Designing a nanobody against a PRC-barrel protein

The surface covered by the binder in this tutorial spans several strands, a short helical turn and neighbouring loops of a PRC-barrel domain-containing protein from Methanobacterium. It mixes hydrophobic side chains with acidic and basic ones.

Target sequence: MHAKDLSGKDIVDSNGDTVGVVDDLEIDVTNKMVTGIIAKEGTISGKLGMGEERVISMDMVDAIGDKVILRRMERRM

Starting nanobody (VHH) sequence: QVQLVESGGGLVQAGGSLRLSCAASGSTSHINEWGWYRQAPGKQRELVAAIDIFGSTIYADSVKGRFTLSRDNAKNTVYLQMNSLKPEDTAVYYCNVGGYDDYWGQGTQVTVSS

The predicted pose of the binder on its target:
């Protein structure tokens, strides 16, 4: 899978609701790692807030397939 | 880097209400989650409530139905509305933001008298 193949994919939460669309990737060039997904509001329904660019940590990503699936927020500690 | 400013703590009688605020400034585009934690003397810090950038929320069982967490994206601020306060809610409340790095506020004291 190439980075270009991710652009335009829907980002969905653990309930299957579309929360945004993949715009680009964030890369840490020192460590040569993909660290985040740059998200924008989708054409169907966006939940990112008005006009804000957000960077979603790869730690929030559960799976990448036809869609980017976010993990459930269930614990902190 | 992110700076957090907490406000709204204080002394209140049991059954009363308080509203805590946590305003974030600095490099806020990397904040993915906001949380309120609390710590009473001699106890471990515990999660009270959290909200992500998409508005999904979780609450500790001990506060469900009494506390409401909300977010104002335009102000980069989260609010914790605390209703029906009990003496057991007495603690220092800490705002936390996460995503890439964790940032913590200095804490605000909430004291609920019987």
């Amino acid at each position: 899978m190439h980075a270009k193949d991710l652009s335009g994919k829907d980002i969905v939460d653990s309930n299957g609701d579309t929360v945004g669309v993949v715009d680009d990737l964030e890369i840490d060039v020192t460590n040569k790692m993909v660290t985040g997904i740059i998200a924008k509001e989708g054409t169907i329904s966006g939940k990112l807030g008005m006009g804000e660019e957000r960077v979603i940590s790869m730690d929030m990503v559960d799976a990448i397939g036809d869609k980017v699936i976010l993990r459930r927020m269930e614990r902190r500690m | 880097q992110v700076q957090l400013v907490e406000s709204g703590g204080g002394l209140v009688q049991a059954g009363g209400s308080l509203r805590l605020s946590c305003a974030a400034s600095g490099s806020t585009s990397h904040i993915n989650e906001w949380g309120w934690y609390r710590q009473a003397p001699g106890k471990q810090r515990e999660l009270v409530a959290a909200i992500d950038i998409f508005g999904s929320t979780i609450y500790a069982d001990s506060v469900k139905g009494r506390f409401t967490l909300s977010r104002d994206n335009a102000k980069n601020t989260v609010y914790l509305q605390m209703n029906s306060l009990k003496p057991e809610d007495t603690a220092v409340y800490y705002c936390n933001v996460g995503g890439y790095d964790d940032y913590w506020g200095q804490g605000t004291q909430v004291t609920v008298s019987s």

Every structure and every effect on binding described here is computed rather than measured. Residues are numbered sequentially along each chain, not by an antibody scheme. All mutations lie in the binder's three variable loops, CDR1 to CDR3. Each variant is built on the best design so far, called the reference, and compared with it. The first reference is the starting nanobody, which has no reliable placement on the target.

What does I53→T + G98→Y, in CDR2 and CDR3, do to the starting design?

Prediction: The pair is predicted to be neutral and is not kept. The binder's position remains uncertain, so there are no contacts to interpret.

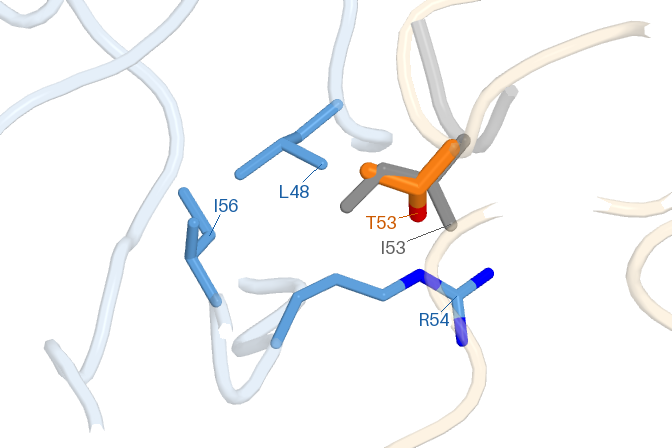
I53→T near target L48, R54 and I56, with the old side chain gray, the new one orange and target residues blue. Only one of the repeated predictions is pictured each time, with dashes for its possible hydrogen bonds; the discussion ignores those that don't recur across predictions.

What about I53→T alone?

Prediction: The modelled interaction gets weaker, and the reference stands. There is still no dependable structure, but comparison with the previous variant suggests that binder Y98 offsets a cost of the threonine.

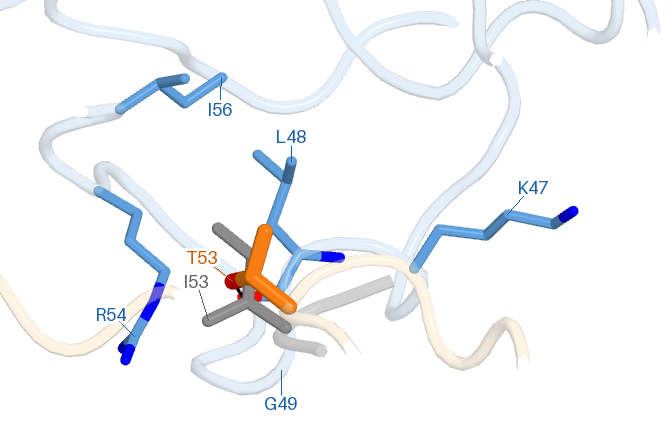
I53→T with target K47, L48, G49, R54 and I56.

How does S29→D, which adds a negative charge to CDR1, fare?

Prediction: It is predicted to impair binding and is dropped. Neither design is placed reliably enough to show why.

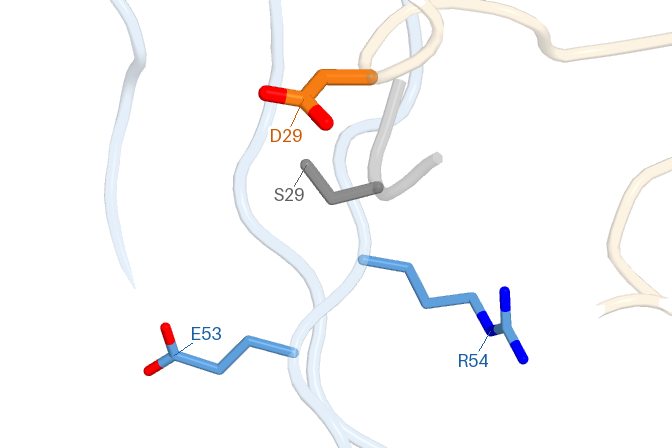
S29→D with target E53 and R54.

What follows from D52→N + G98→Y, in CDR2 and CDR3?

Prediction: This variant is predicted to bind more tightly and becomes the reference. A defined complex now emerges, with binder N52 resting against target M73 and binder Y98 against target R76. A neutral amide may suit the methionine better than a carboxylate, while a tyrosine ring offers arginine a surface that glycine lacks. This comparison does not separate the two contributions.

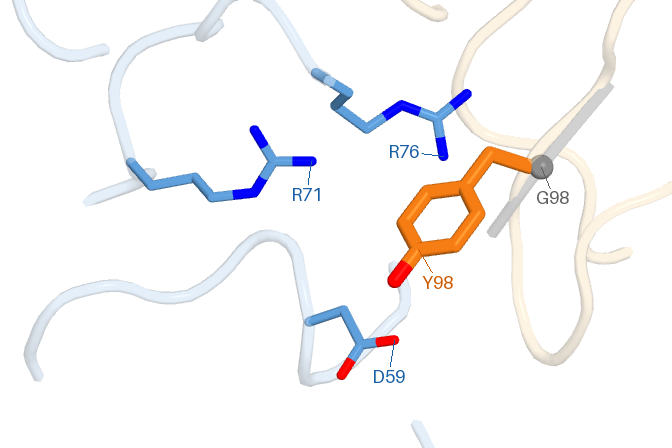
G98→Y with target D59, R71 and R76.

How does I53→T behave in this new background?

Prediction: Binding is expected to stay about the same, so I53 remains. The isoleucine touches target L48, whereas threonine hydrogen-bonds to target R54, including through backbone. Binder N32 and Y100 also gain contacts with target S57, and Y100 bonds to the backbone of target T35. New hydrogen bonds need not bring a net gain, since polar groups give up water to form them.

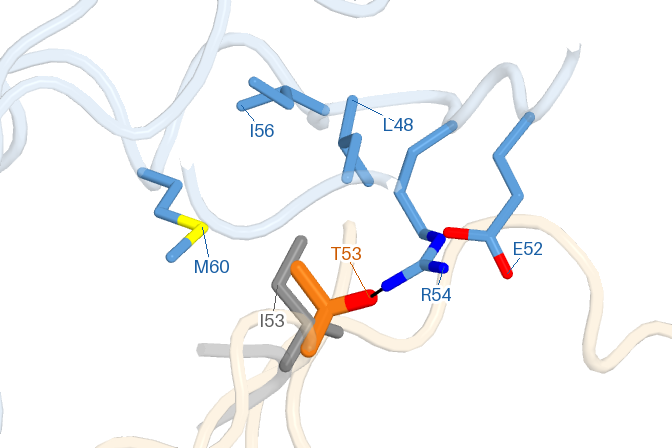
I53→T with target L48, E52, R54, I56 and M60.

What is the effect of G55→I + Y98→S, in CDR2 and CDR3?

Prediction: The combination is predicted to be deleterious and is set aside. In the reference, binder G55 grazes target K47 and binder Y98 lies against target R76; the variant has no dependable placement. Added bulk at 55, loss of the ring at 98, or both could be responsible.

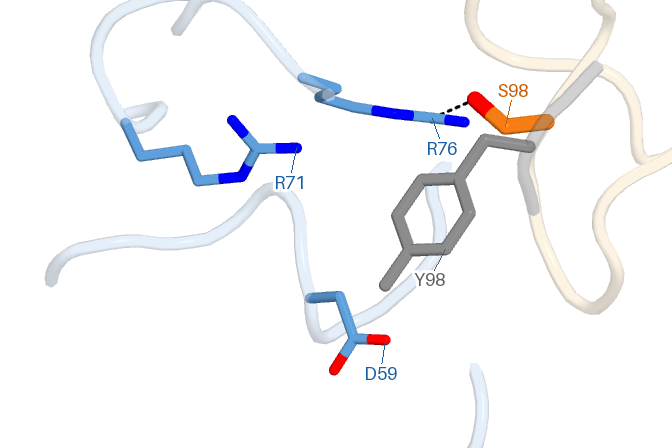
Y98→S with target D59, R71 and R76.

How does the binder respond to N52→V + G99→N, in the same two loops?

Prediction: The modelled interaction gets much weaker, and neither mutation is kept. Binder N52 meets target M73 in the reference, and binder G99 brushes target S57 and D59. The variant cannot be positioned with confidence. Branched valine may fit poorly, or CDR3 may need glycine's flexibility.

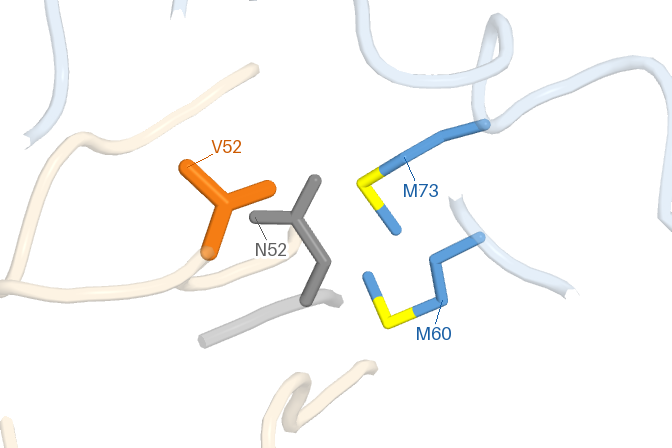
N52→V with target M60 and M73.

What happens when I58→E puts a charge in place of a hydrophobic CDR2 side chain?

Prediction: The mutation is predicted to improve binding and is carried forward. Isoleucine simply leans on target M73 and E74. Glutamate lies along target R72 and M73 and hydrogen-bonds to target S14 and the backbone of M73 and E74. Its methylene groups apparently preserve packing while it adds polar anchors.

The whole binder also shifts. Its L47 (in the framework), A50 and F54 now reach target E74, M73 and A39, respectively, while its H30 leaves target E26 and V55. Some of the gain may come from this repositioning.

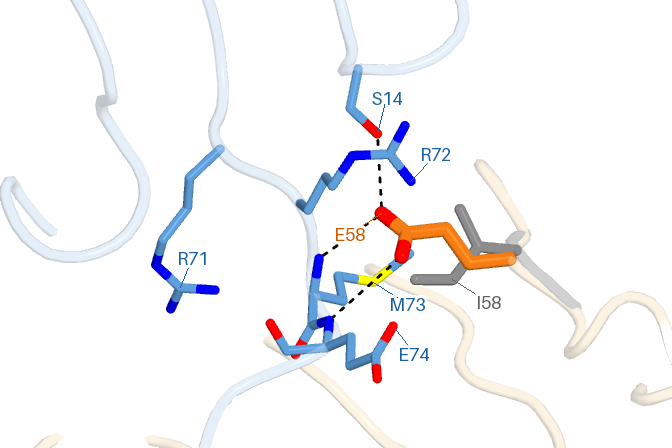
I58→E with target S14, R71, R72, M73 and E74, the old binder superimposed on the new pose.

What does exchanging isomers with I53→L do in CDR2?

Prediction: This variant is expected to be a weaker binder, so isoleucine stays. I53 touches both R54 and I56 of the target, but leucine reaches only R54, suggesting that shape matters as well as hydrophobicity. Elsewhere, binder Y98 and D102 let go of target R75, while binder E33, Y37 and Y98 pick up target R76.

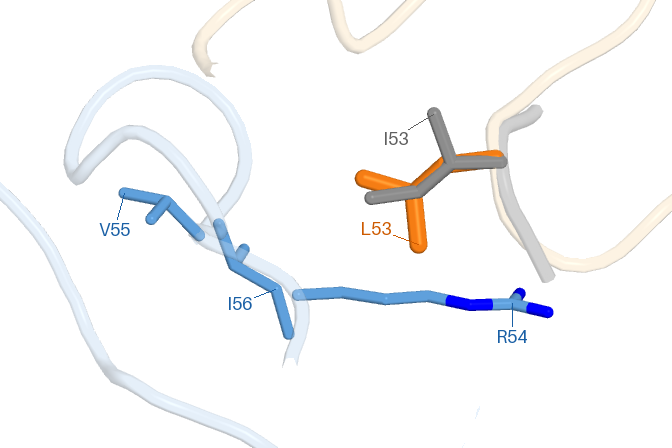
I53→L with target R54, V55 and I56.

Where does I53→T + E58→K, both in CDR2, lead?

Prediction: The pair is predicted to impair binding severely and is discarded. No reliable complex remains. The charge reversal is the likelier cause, because lysine cannot accept hydrogen bonds as binder E58 can and would sit near target R72. Binder I53, which contacts target R54 and I56, changes too, so the cause is not isolated.

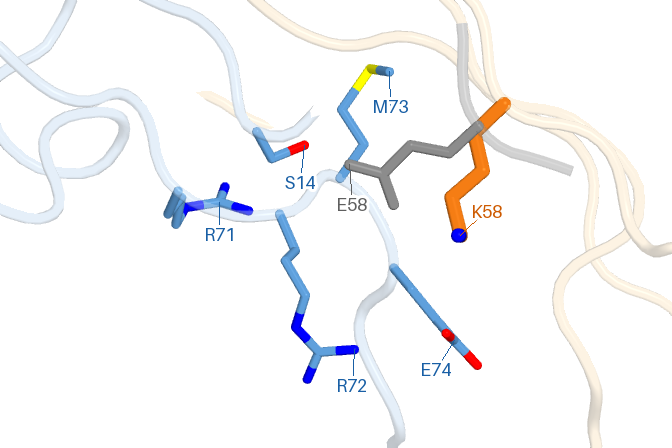
E58→K with target S14, R71, R72, M73 and E74.

What comes of adding a methyl group to CDR2 with S56→T?

Prediction: The modelled interaction gets stronger, and T56 joins the reference. Both serine and threonine touch target D13 and hydrogen-bond to it, so the contacts do not explain the gain. Threonine's branching may hold the hydroxyl more steadily.

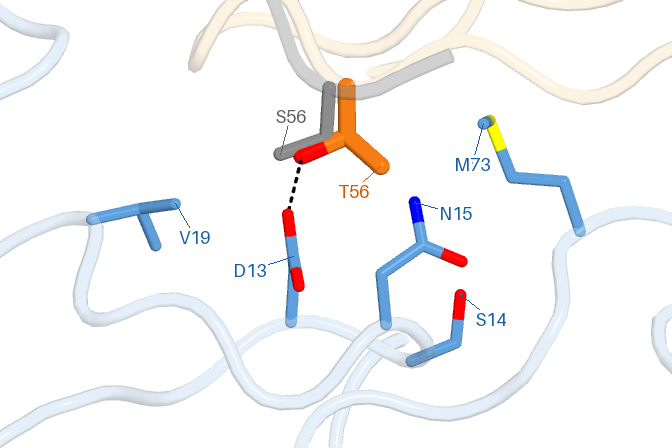
S56→T with target D13, S14, N15, V19 and M73.

With binder T56 and E58 in place, what does I53→T do?

Prediction: It is predicted to be neutral, leaving the reference unchanged. Threonine gives up target I56 but keeps touching target R54 and adds hydrogen bonds to it, and binder F54 also reaches that arginine. This looks like an even trade of hydrophobic contact for polar contact.

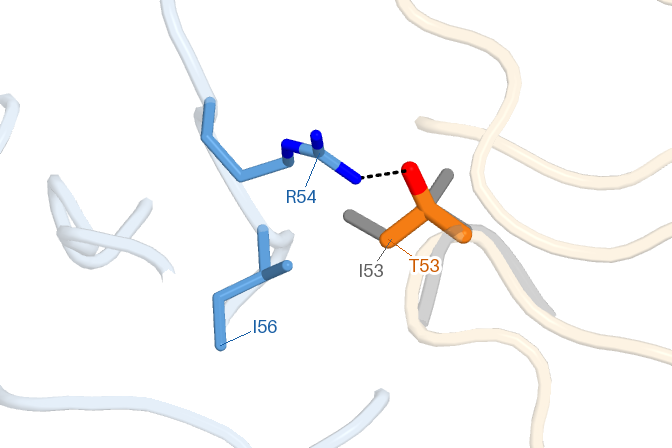
I53→T with target R54 and I56.

What if N52→D restores the starting residue at this CDR2 position?

Prediction: The variant is predicted to bind far more weakly, so N52 is retained. Asparagine sits against target M73, whereas aspartate leaves the binder without a reliable placement. The two are nearly the same size, which points to the cost of burying a charge beside methionine. It also suggests that D52→N contributes to the earlier gain.

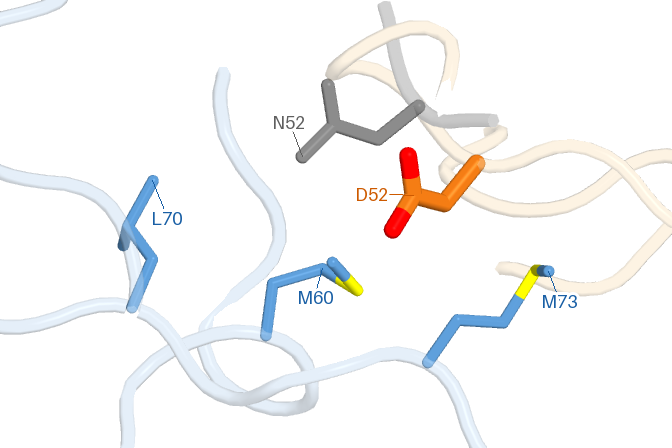
N52→D with target M60, L70 and M73.

How does D102→V in CDR3 turn out?

Prediction: It is predicted to be deleterious and is not adopted. Aspartate forms a salt bridge with target R76, while valine finds no lasting partner. Binder Y98 also loses its hydrogen bond and packing with target D59, so the cost may extend beyond the missing charge pair.

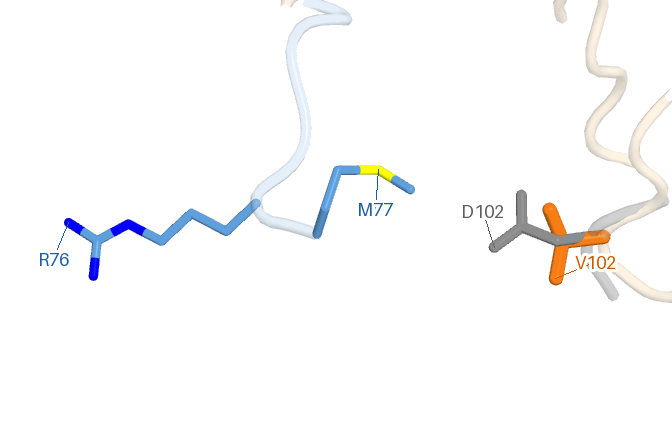
D102→V with target R76 and M77.

What comes of adding a hydroxyl group to CDR2 with F54→Y?

Prediction: The modelled interaction gets much weaker, and phenylalanine stays. Its ring nestles among target V19, A39, I56 and L70. Tyrosine loses target A39, and its hydroxyl probably suits this nonpolar patch poorly. Binder N32 also loses its hydrogen bonds to the backbone of target V55 and S57, and binder I53 parts from target I56.

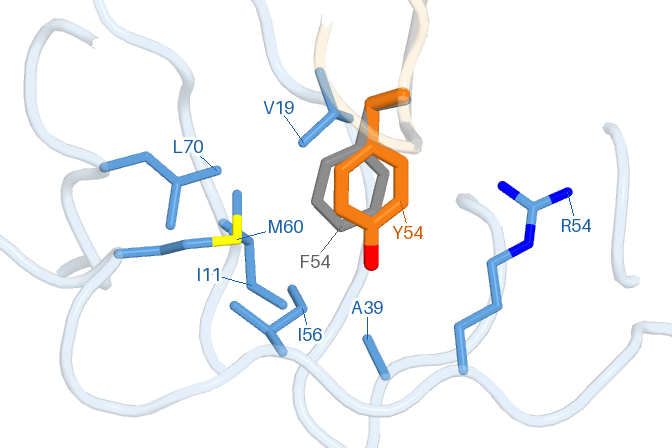
F54→Y with target I11, V19, A39, R54, I56, M60 and L70.

What does N32→T, one polar residue for another in CDR1, do?

Prediction: This variant is expected to be a far weaker binder and is dropped. Both side chains touch target M60, but only asparagine hydrogen-bonds to the backbone of target V55 and S57. Its amide offers a separate donor and acceptor at a reach that threonine probably cannot match. Binder I53 also loses target I56, and binder E58 its bond to the backbone of target E74.

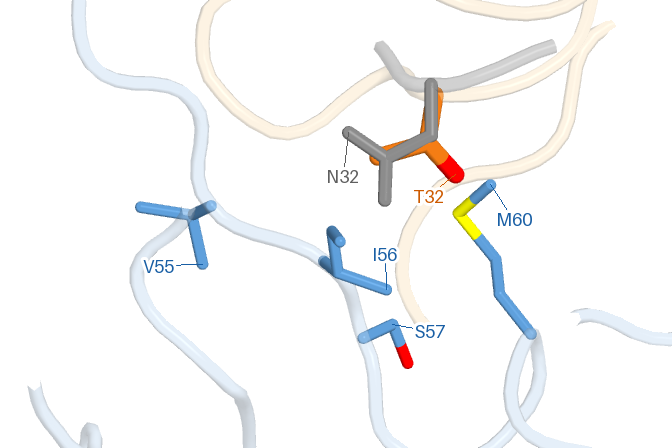
N32→T with target V55, I56, S57 and M60.

How does the longer, flexible side chain of I53→M fare in CDR2?

Prediction: Modelled binding is essentially unchanged, and the reference stands. Methionine keeps isoleucine's contacts with target R54 and I56 and adds target M60. The extra contact may only repay the cost of ordering a flexible chain.

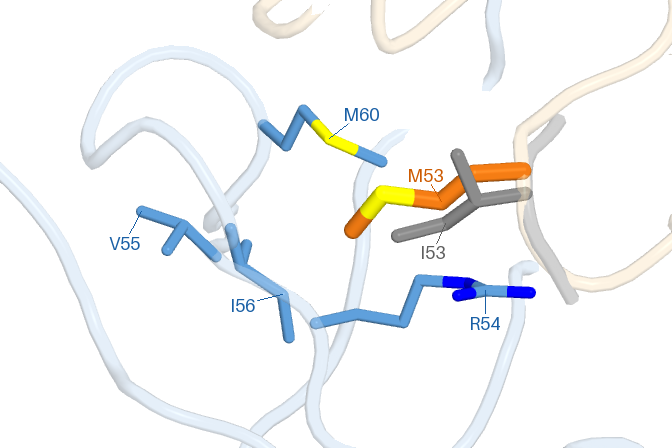
I53→M with target R54, V55, I56 and M60.

What results from F54→V + T56→Y, both in CDR2?

Prediction: The pair is predicted to be strongly deleterious and is not kept. Of the hydrophobic patch under binder F54, valine reaches only target V19. Binder Y56 lies against target R72 and M73, abandoning threonine's hydrogen bond to target D13. The binder shifts, and new bonds from its E33 and N52 to the target backbone apparently fail to compensate. Either mutation could drive the loss.

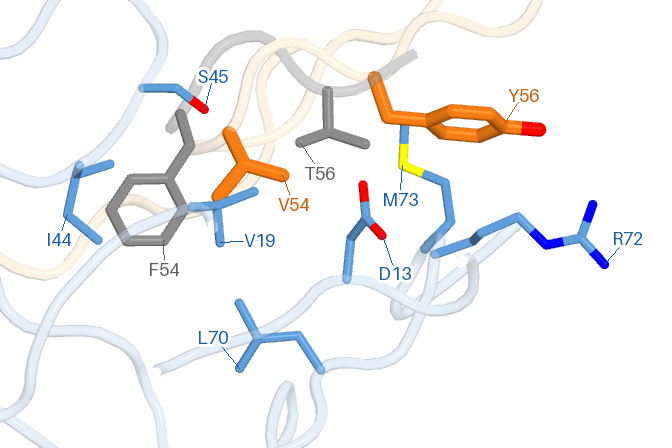
F54→V + T56→Y with target D13, V19, I44, S45, L70, R72 and M73.

What is the effect of H30→R + I53→T, in CDR1 and CDR2?

Prediction: The pair is predicted to be beneficial and becomes the reference. Binder H30 has no stable partner, whereas the longer, positively charged arginine forms a salt bridge with target E26. Binder T53 again trades target I56 for hydrogen bonds to target R54. Binder F54 gains target I11 and R54, and binder Y100 bonds to the backbone of target T35. Since I53→T alone is neutral in the same background, arginine probably supplies the gain, though it may depend on the threonine.

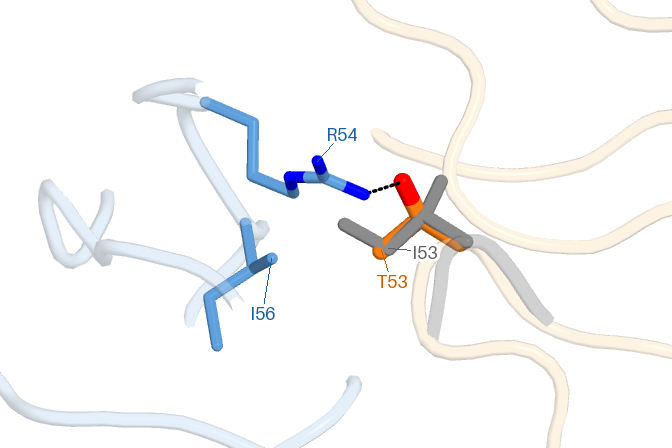
I53→T with target R54 and I56.

The best design overall carries H30→R + D52→N + I53→T + S56→T + I58→E + G98→Y and is predicted to bind far more tightly than the start, with a confidently modelled interface.

Final sequence: QVQLVESGGGLVQAGGSLRLSCAASGSTSRINEWGWYRQAPGKQRELVAAINTFGTTEYADSVKGRFTLSRDNAKNTVYLQMNSLKPEDTAVYYCNVYGYDDYWGQGTQVTVSS

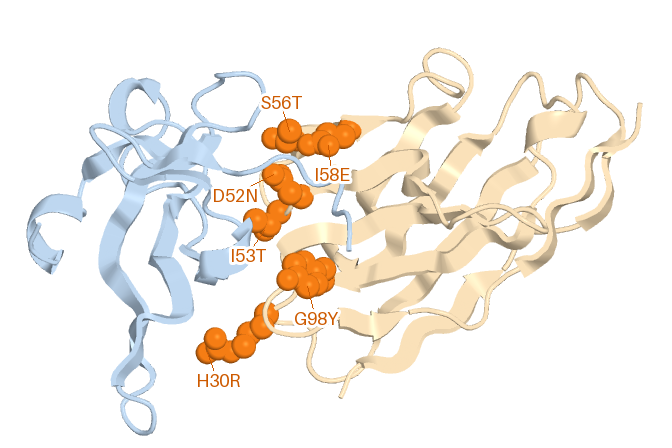
The final complex, with the target pale blue, the binder pale orange and the side chains that differ from the start as orange spheres.

The predictions favor a binder whose CDR2 covers the target's hydrophobic residues and hydrogen-bonds around them. Binder position 54 calls for a nonpolar ring, phenylalanine, against target I11, V19, A39, I56 and L70, and position 52 for a neutral amide beside target M60 and M73. Threonine at binder 56 suits target D13, and glutamate at binder 58 suits target S14 and the backbone of M73 and E74. Binder position 53 is more permissive once the complex is defined, accepting isoleucine, threonine or methionine, although leucine fares worse.

In CDR1, they favor asparagine at 32 to engage the backbone of target V55 and S57, and arginine at 30 to pair with target E26. In CDR3, binder Y98 meets target D59 and R75, while binder Y100, never varied, covers target E26, T35, V55 and S57. Aspartate is preferred to valine at binder 102, although its salt bridge is not among the final contacts.

The single changes most clearly disfavored in the binder are a negative charge at 52, a ring hydroxyl at 54 and threonine in place of the amide at 32. Valine at 52 or 54, isoleucine at 55, tyrosine at 56, lysine at 58, serine at 98 and asparagine at 99 also look best avoided, though each is seen only alongside another mutation.